# Engineering a nanobody against a Blastococcus putative excisionase

The target, a putative excisionase from Blastococcus: MGDPQPLREVSVVDRLLLTPEEAAEVLRVGRTTVYALMKSGELRPVHIGRSCRISQAELDRYVRRLEASSSRPQPSPDAA

The starting nanobody: EVQLVESGGGLVQAGGSLRLSCVASGIISSSNIMAWYRQPPGNERDWVATIFSRHTLYADSVKGRFTVSRDNAKNTLYLQMNSLEPEDTATYYCWDLFNKIWGQGTLVTVSS

Folding the sequences together gives this model.
Amino acid sequence: MGDPQPLREVSVVDRLLLTPEEAAEVLRVGRTTVYALMKSGELRPVHIGRSCRISQAELDRYVRRLEASSSRPQPSPDAA
Amino acid sequence: EVQLVESGGGLVQAGGSLRLSCVASGIISSSNIMAWYRQPPGNERDWVATIFSRHTLYADSVKGRFTVSRDNAKNTLYLQMNSLEPEDTATYYCWDLFNKIWGQGTLVTVSS
Repeated sequence: MGDPQPLREVSVVDRLLLTPEEAAEVLRVGRTTVYALMKSGELRPVHIGRSCRISQAELDRYVRRLEASSSRPQPSPDAA
Repeated sequence: EVQLVESGGGLVQAGGSLRLSCVASGIISSSNIMAWYRQPPGNERDWVATIFSRHTLYADSVKGRFTVSRDNAKNTLYLQMNSLEPEDTATYYCWDLFNKIWGQGTLVTVSS
């Protein structure tokens, strides 16, 4: 018998796009923080009808920007 | 049908190391976003580490001691745990964000 069929039954949309709640889970921040990041333009959502989503590519871009900025000492936001 | 099976737990002395594995049994899918959680006895499940794409994120309590990685060819997620402390005692679970499934858990007990 050949190889087992892939058991990936998750739709392409589910793998490409996250809800704001899922993005919050990945980043380990609150949902209000994710909405604030979208409002500031730091996370760039996409809209499918009335639905707001964040692509994995955008989340990857955002995390890469954080990693680049944290390679140097930065003042803590809590210090302000 | 999607299943995650953790292994590698056991009893270890403080200061020791363990490597946990999470194998996607009965599935071939490797999610881009997977995580480790742990549930200490009598407590809620706590986040430990996430891997998504090439990024790894860690809870402050485990940074520098734990390393998450994966082998996509084997559909396996790993958690290398070093410098273990009694507070790391918990049942460790892997989580697949897109499939919304948990593994069955593997118990880690760290003795002082």

The site is mostly helical. Hydrophobic target residues (Leu18, Val26, Leu59, Val63) lie among charged ones (Arg15, Glu22, Glu25, Asp60, Arg64). The nanobody meets them with all three binding loops, CDR1 to CDR3, while its framework residues Tyr37 and Trp47 contact target Arg28. Numbering is sequential along each chain.

All structures and binding effects here are model predictions, so experiments might show otherwise. Each step modifies the parent, the best design so far.

## Step 1: N99R

By the model's reckoning, the N99R variant binds about as well as the parent. In CDR3, Asn99 rests against target Val10, whereas arginine finds no lasting partner and the pose shifts. That contact appears dispensable, and the parent is retained.

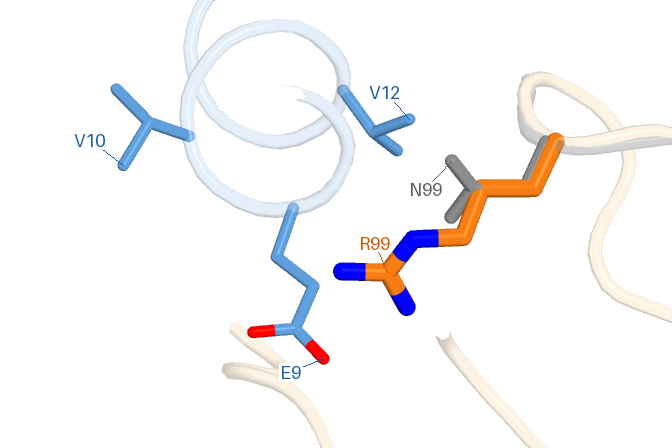
N99R near target Glu9, Val10 and Val12, with the old side chain gray, the new one orange and target residues blue. Here and below, any dashes link polar atoms that lie close in one sampled model; some don't hold up in repeat predictions, and the text doesn't count them.

## Step 2: S31L

With S31L, predicted binding stays about level. Ser31 in CDR1 only grazes target Arg15, and leucine makes no stable contact, so its added hydrophobic surface apparently goes unused. Serine stays.

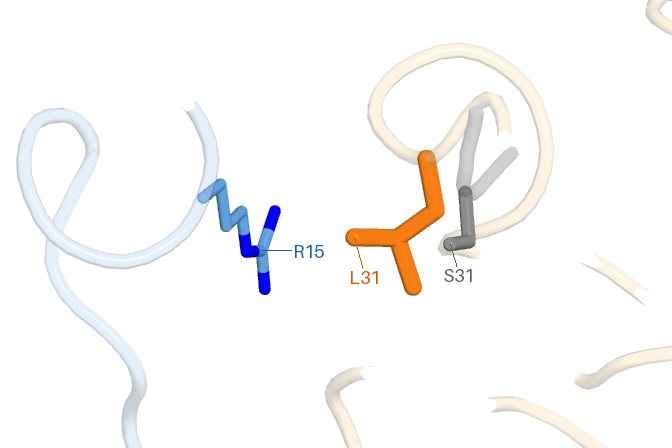
S31L beside target Arg15.

## Step 3: S29D, I33K, F98Y and N99K

The form combining S29D, I33K, F98Y and N99K is predicted to perform far worse than the parent and is discarded. It has no reliable pose. In the parent, Ile33 and Phe98 both lie against target Leu18 and Gln56. Burying a lysine charge there could be costly, but no substitution can be blamed individually.

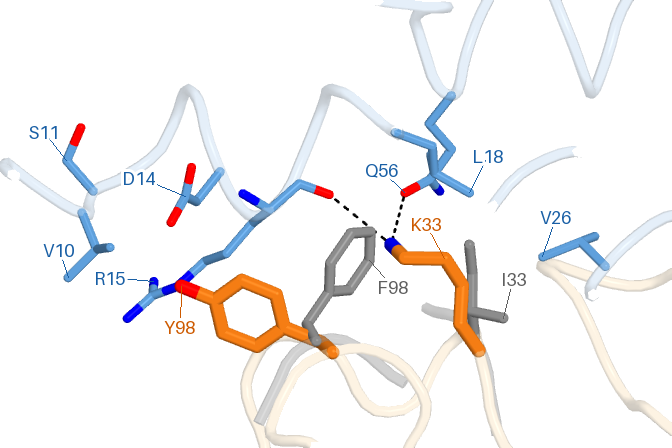
F98Y and I33K among target Arg15, Leu18, Val26 and Gln56.

## Step 4: R54F

The model rates the R54F variant about level with the parent, which stands. Arg54 in CDR2 sits near the like charge of target Arg64. Phenylalanine removes that pairing but only brushes Arg64, and the pose shifts. Relieving repulsion this way seems insufficient.

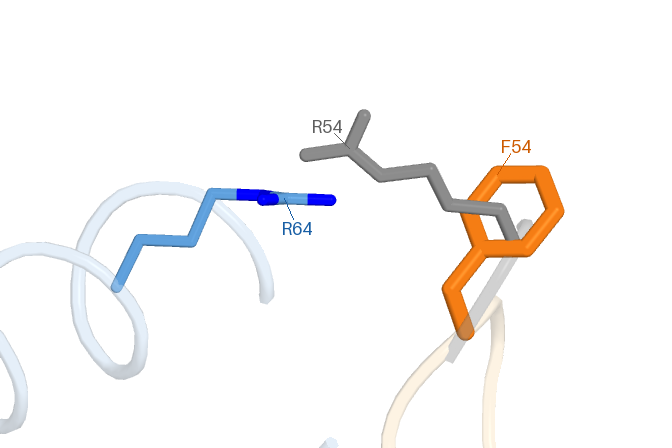
R54F beside target Arg64.

## Step 5: S30Q

Computed binding hardly moves with S30Q. Neither side chain at this CDR1 position engages the target steadily, and binder Ile33 loses its contact with target Gln56 at no evident cost. The parent is unchanged.

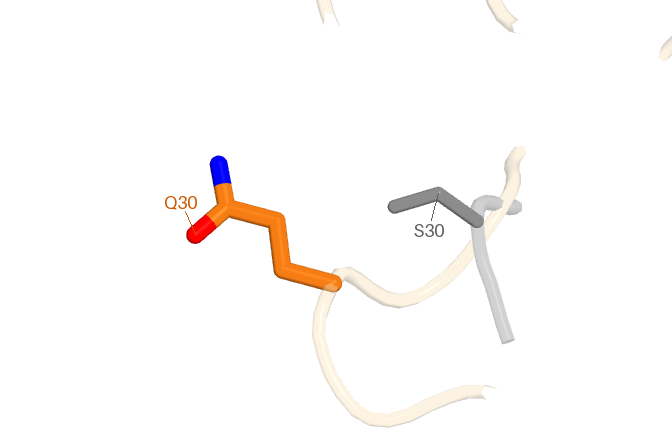
S30Q, with the old binder overlaid on the new pose and no target residue near enough to draw.

## Step 6: S31L, R54S, H55I and L97F

Against the target, the form with S31L, R54S, H55I and L97F is predicted to perform far better, and it becomes the parent.

Leu31 now lies against target Leu16, and a backbone hydrogen bond links it to target Gln56. Ser54 replaces a like-charge pairing with hydrogen bonds to target Asp60 and Arg64, while neighbouring Ser53 settles against Asp60. Ile55 gives up histidine's hydrogen bonds to target Asp60 and Glu67 but still touches Asp60 and Val63. Phe97 extends the contacts of leucine to target Val26, although binder Trp95 loses its hydrogen bond to target Glu25.

Added hydrophobic packing and a better polar match plausibly combine, though their contributions cannot be separated. S31L alone was neutral, so any benefit from it probably depends on context.

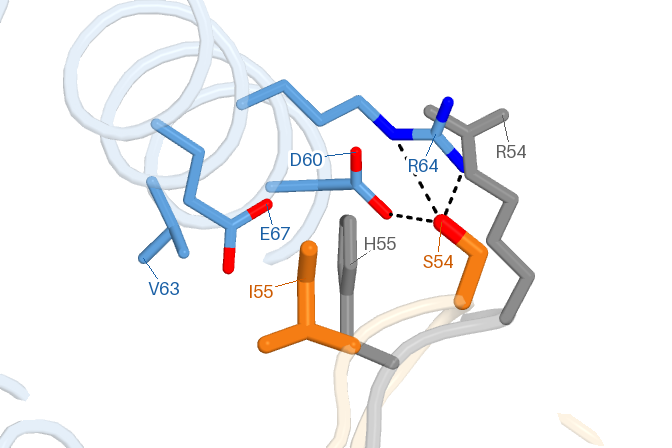
H55I and R54S with target Asp60, Val63, Arg64 and Glu67.

## Step 7: F97Y

By the model's estimate, the F97Y variant is a far weaker binder than the parent. Tyrosine keeps contact with target Glu25 and Val26 but loses Glu22, and framework Tyr37 loses its hydrogen bond to target Arg28. The added hydroxyl may fit poorly enough to disturb the wider interface. Phe97 stays.

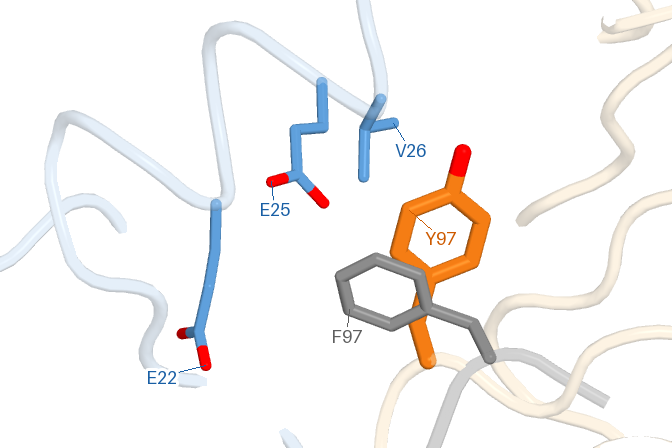
F97Y with target Glu22, Glu25 and Val26.

## Step 8: S29D

Predicted binding goes up with S29D. Ser29, initially hydrogen-bonded to target Arg15, has no stable partner in the current parent. Aspartate forms a salt bridge with that arginine, while Leu31 gains contact with target Arg15 and Phe98 with target Val10. Charge complementarity is the likely benefit. Asp29 is carried forward, showing that a failed combination such as step 3 can contain a substitution useful elsewhere.

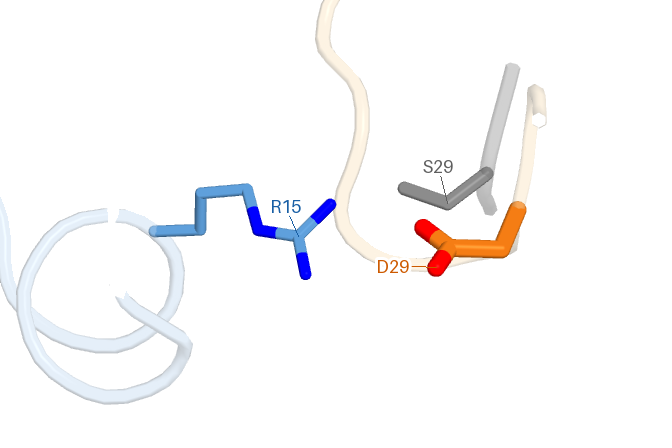
S29D beside target Arg15.

## Step 9: N99R

The N99R form is expected to perform on a par with this parent. Asn99 now lacks a steady contact, and arginine forms a salt bridge with target Glu9. The cost of desolvating and ordering a flexible side chain may offset the attraction. Asn99 remains.

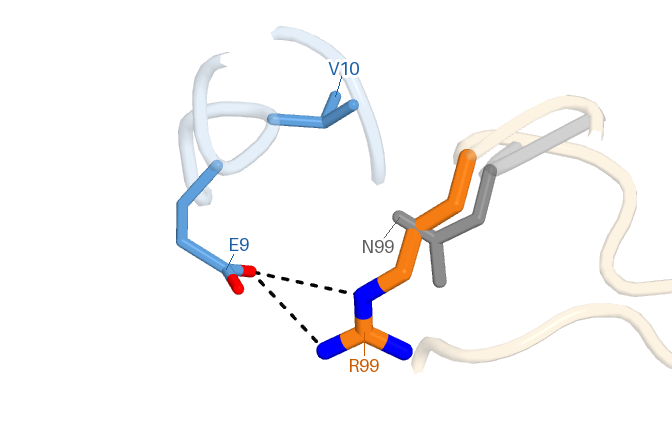
N99R near target Glu9 and Val10.

## Step 10: I55M

The model judges the I55M variant a weaker binder than the parent. Methionine retains target Asp60 and Val63 and also reaches Arg64, while binder Leu57 gains contact with Val63. These contacts do not explain the decline, though a more rigid, branched side chain may suit the position. Ile55 is kept.

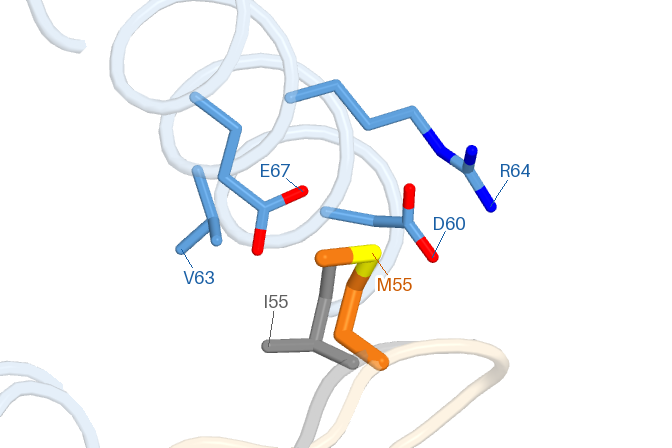
I55M with target Asp60, Val63, Arg64 and Glu67.

## Step 11: S53G, S54F, I55S and F98Y

With S53G, S54F, I55S and F98Y, computed binding falls sharply. The hydrogen bonds from the two serine side chains to target Asp60 and Arg64 disappear, as does the bond between Leu31 and target Gln56. Tyr98 bonds to the backbone of target Arg15 but leaves Val10 and Leu18. New contacts, including a hydrogen bond from Ser55 to target Asp60, apparently cannot compensate. Which loss matters most is unresolved, and the parent stands.

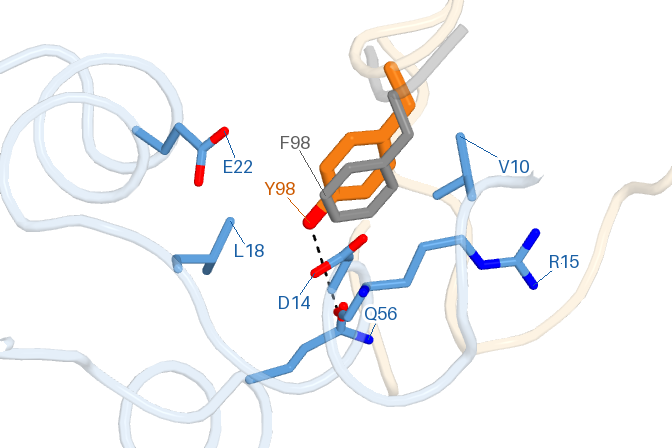
F98Y among target Val10, Asp14, Arg15 and Leu18.

## Step 12: S30D, L31I, S53Y and S54D

The form carrying S30D, L31I, S53Y and S54D is modelled as performing far worse and is dropped. Without a trustworthy pose, explanations are tentative: Asp54 might repel target Asp60, and Tyr53 might crowd it.

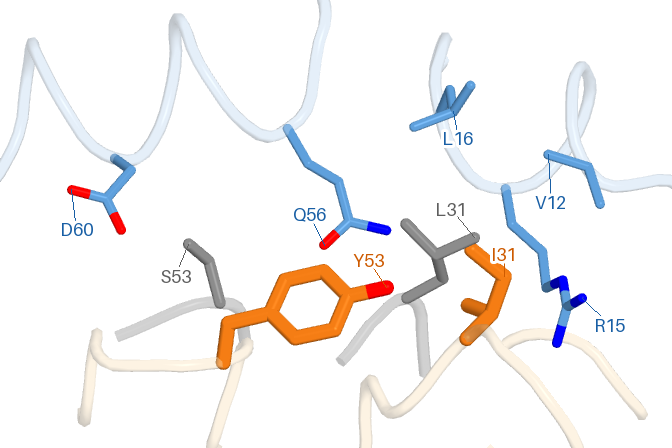
S53Y and L31I, overlaid on the parent's pose, with target Arg15, Leu16, Gln56 and Asp60.

## Step 13: N32S

By the model's reckoning, the N32S variant is a stronger binder, and it becomes the parent. Asn32 in CDR1 hydrogen-bonds to target Arg15, whereas serine scarcely reaches it. The contacts do not account for the gain; perhaps a smaller residue lets the loop sit more comfortably.

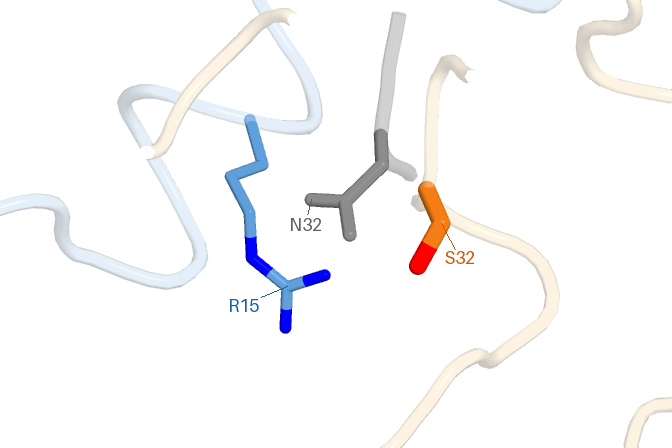
N32S beside target Arg15.

## Step 14: L31M, S32T, I33T and S53N

With L31M, S32T, I33T and S53N, predicted binding drops steeply, so the parent is retained. No dependable pose emerges. Threonine may weaken the hydrophobic contact that Ile33 makes with target Val26, but three adjacent CDR1 substitutions and another in CDR2 leave the cause open.

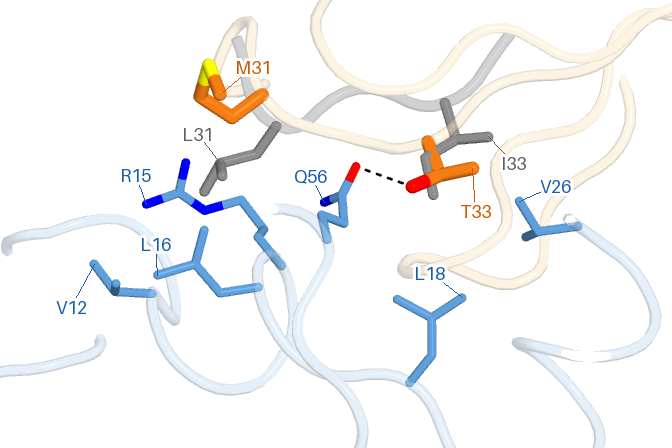
I33T and L31M with target Arg15, Leu16, Val26 and Gln56.

## Step 15: S32Y, I33K, F52L and K100Y

The form with S32Y, I33K, F52L and K100Y is expected to perform far worse than the parent and is set aside. Its placement is uncertain. The parent's Ile33 and Phe52 both touch target Val26, and Phe52 also meets target Leu59. Disrupting this nonpolar cluster is a plausible cause, though the substitutions are not tested separately.

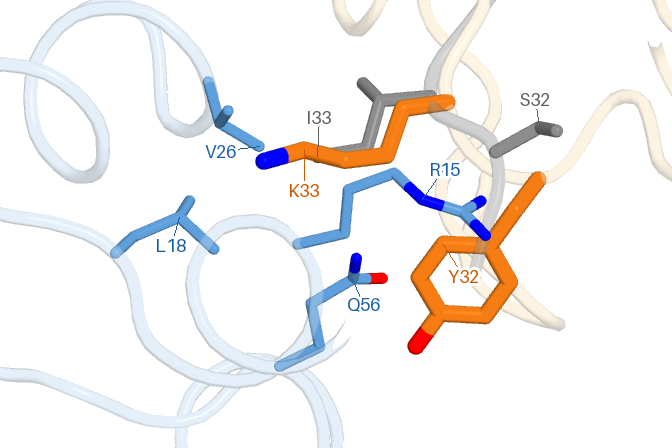
I33K and S32Y, overlaid on the parent's pose, with target Arg15, Leu18, Val26 and Gln56.

## Step 16: S53W

The model finds the S53W variant a weaker binder than the parent. Tryptophan spreads across target Leu16, Gln56, Ala57 and Asp60 but forfeits serine's hydrogen bond to Asp60. A small, well-placed hydroxyl seems worth more here than broad contact, and Ser53 stays.

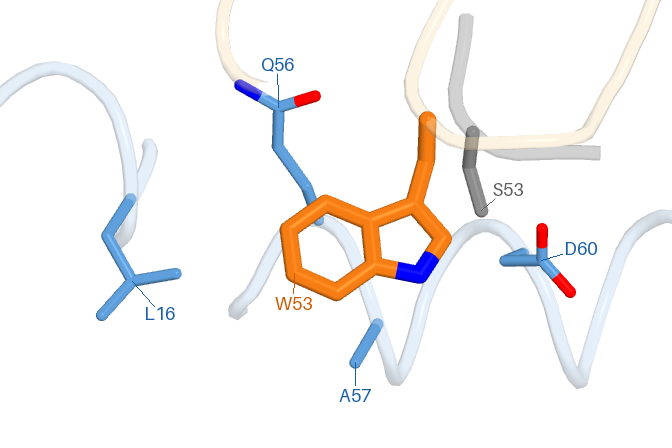
S53W with target Leu16, Gln56, Ala57 and Asp60.

## Step 17: F97N

Predicted binding falls a long way with F97N, and the variant cannot be placed reliably. Phe97 lies against target Glu22, Glu25 and Val26. Small, polar asparagine probably cannot replace a ring that covers the valine and the glutamates' carbon stems. The parent stands.

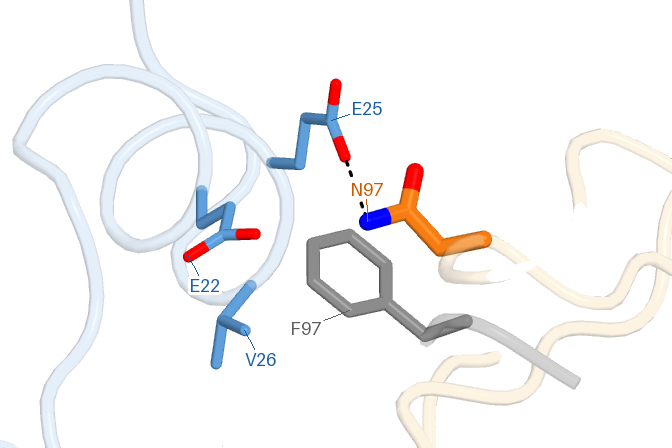
F97N with target Glu22, Glu25 and Val26.

## What this target wants from a binder

The best design overall comes from step 13: EVQLVESGGGLVQAGGSLRLSCVASGIIDSLSIMAWYRQPPGNERDWVATIFSSITLYADSVKGRFTVSRDNAKNTLYLQMNSLEPEDTATYYCWDFFNKIWGQGTLVTVSS

It carries S29D, S31L, N32S, R54S, H55I and L97F and is predicted to bind far better than the starting nanobody, with a confidently modelled interface.

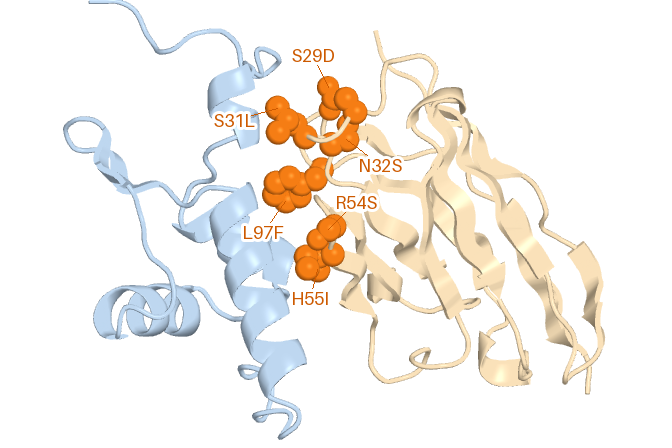
The final complex, with the target pale blue, the binder pale orange and side chains that differ from the start as orange spheres.

The predictions favor hydrophobic packing supported by specific polar contacts. Binder Ile33, Phe52 and Phe97 converge on target Val26, while Leu31, Ile55 and Phe98 cover target Leu16, Val63 and Leu18, respectively. Acidic Asp29 pairs with target Arg15, and the small hydroxyl-bearing Ser53 and Ser54 engage target Asp60, with Ser54 also reaching Arg64. Serine is preferred to asparagine at binder position 32. Framework Tyr37 and Trp47 contact target Arg28, though neither is varied.

The predictions disfavor tyrosine or asparagine at binder position 97, tryptophan at 53 and methionine at 55. Polar or charged residues at 33 also look risky, on evidence from combinations only. Extra contacts alone are a poor guide: the favored side chains match the size and polarity of the surface they meet.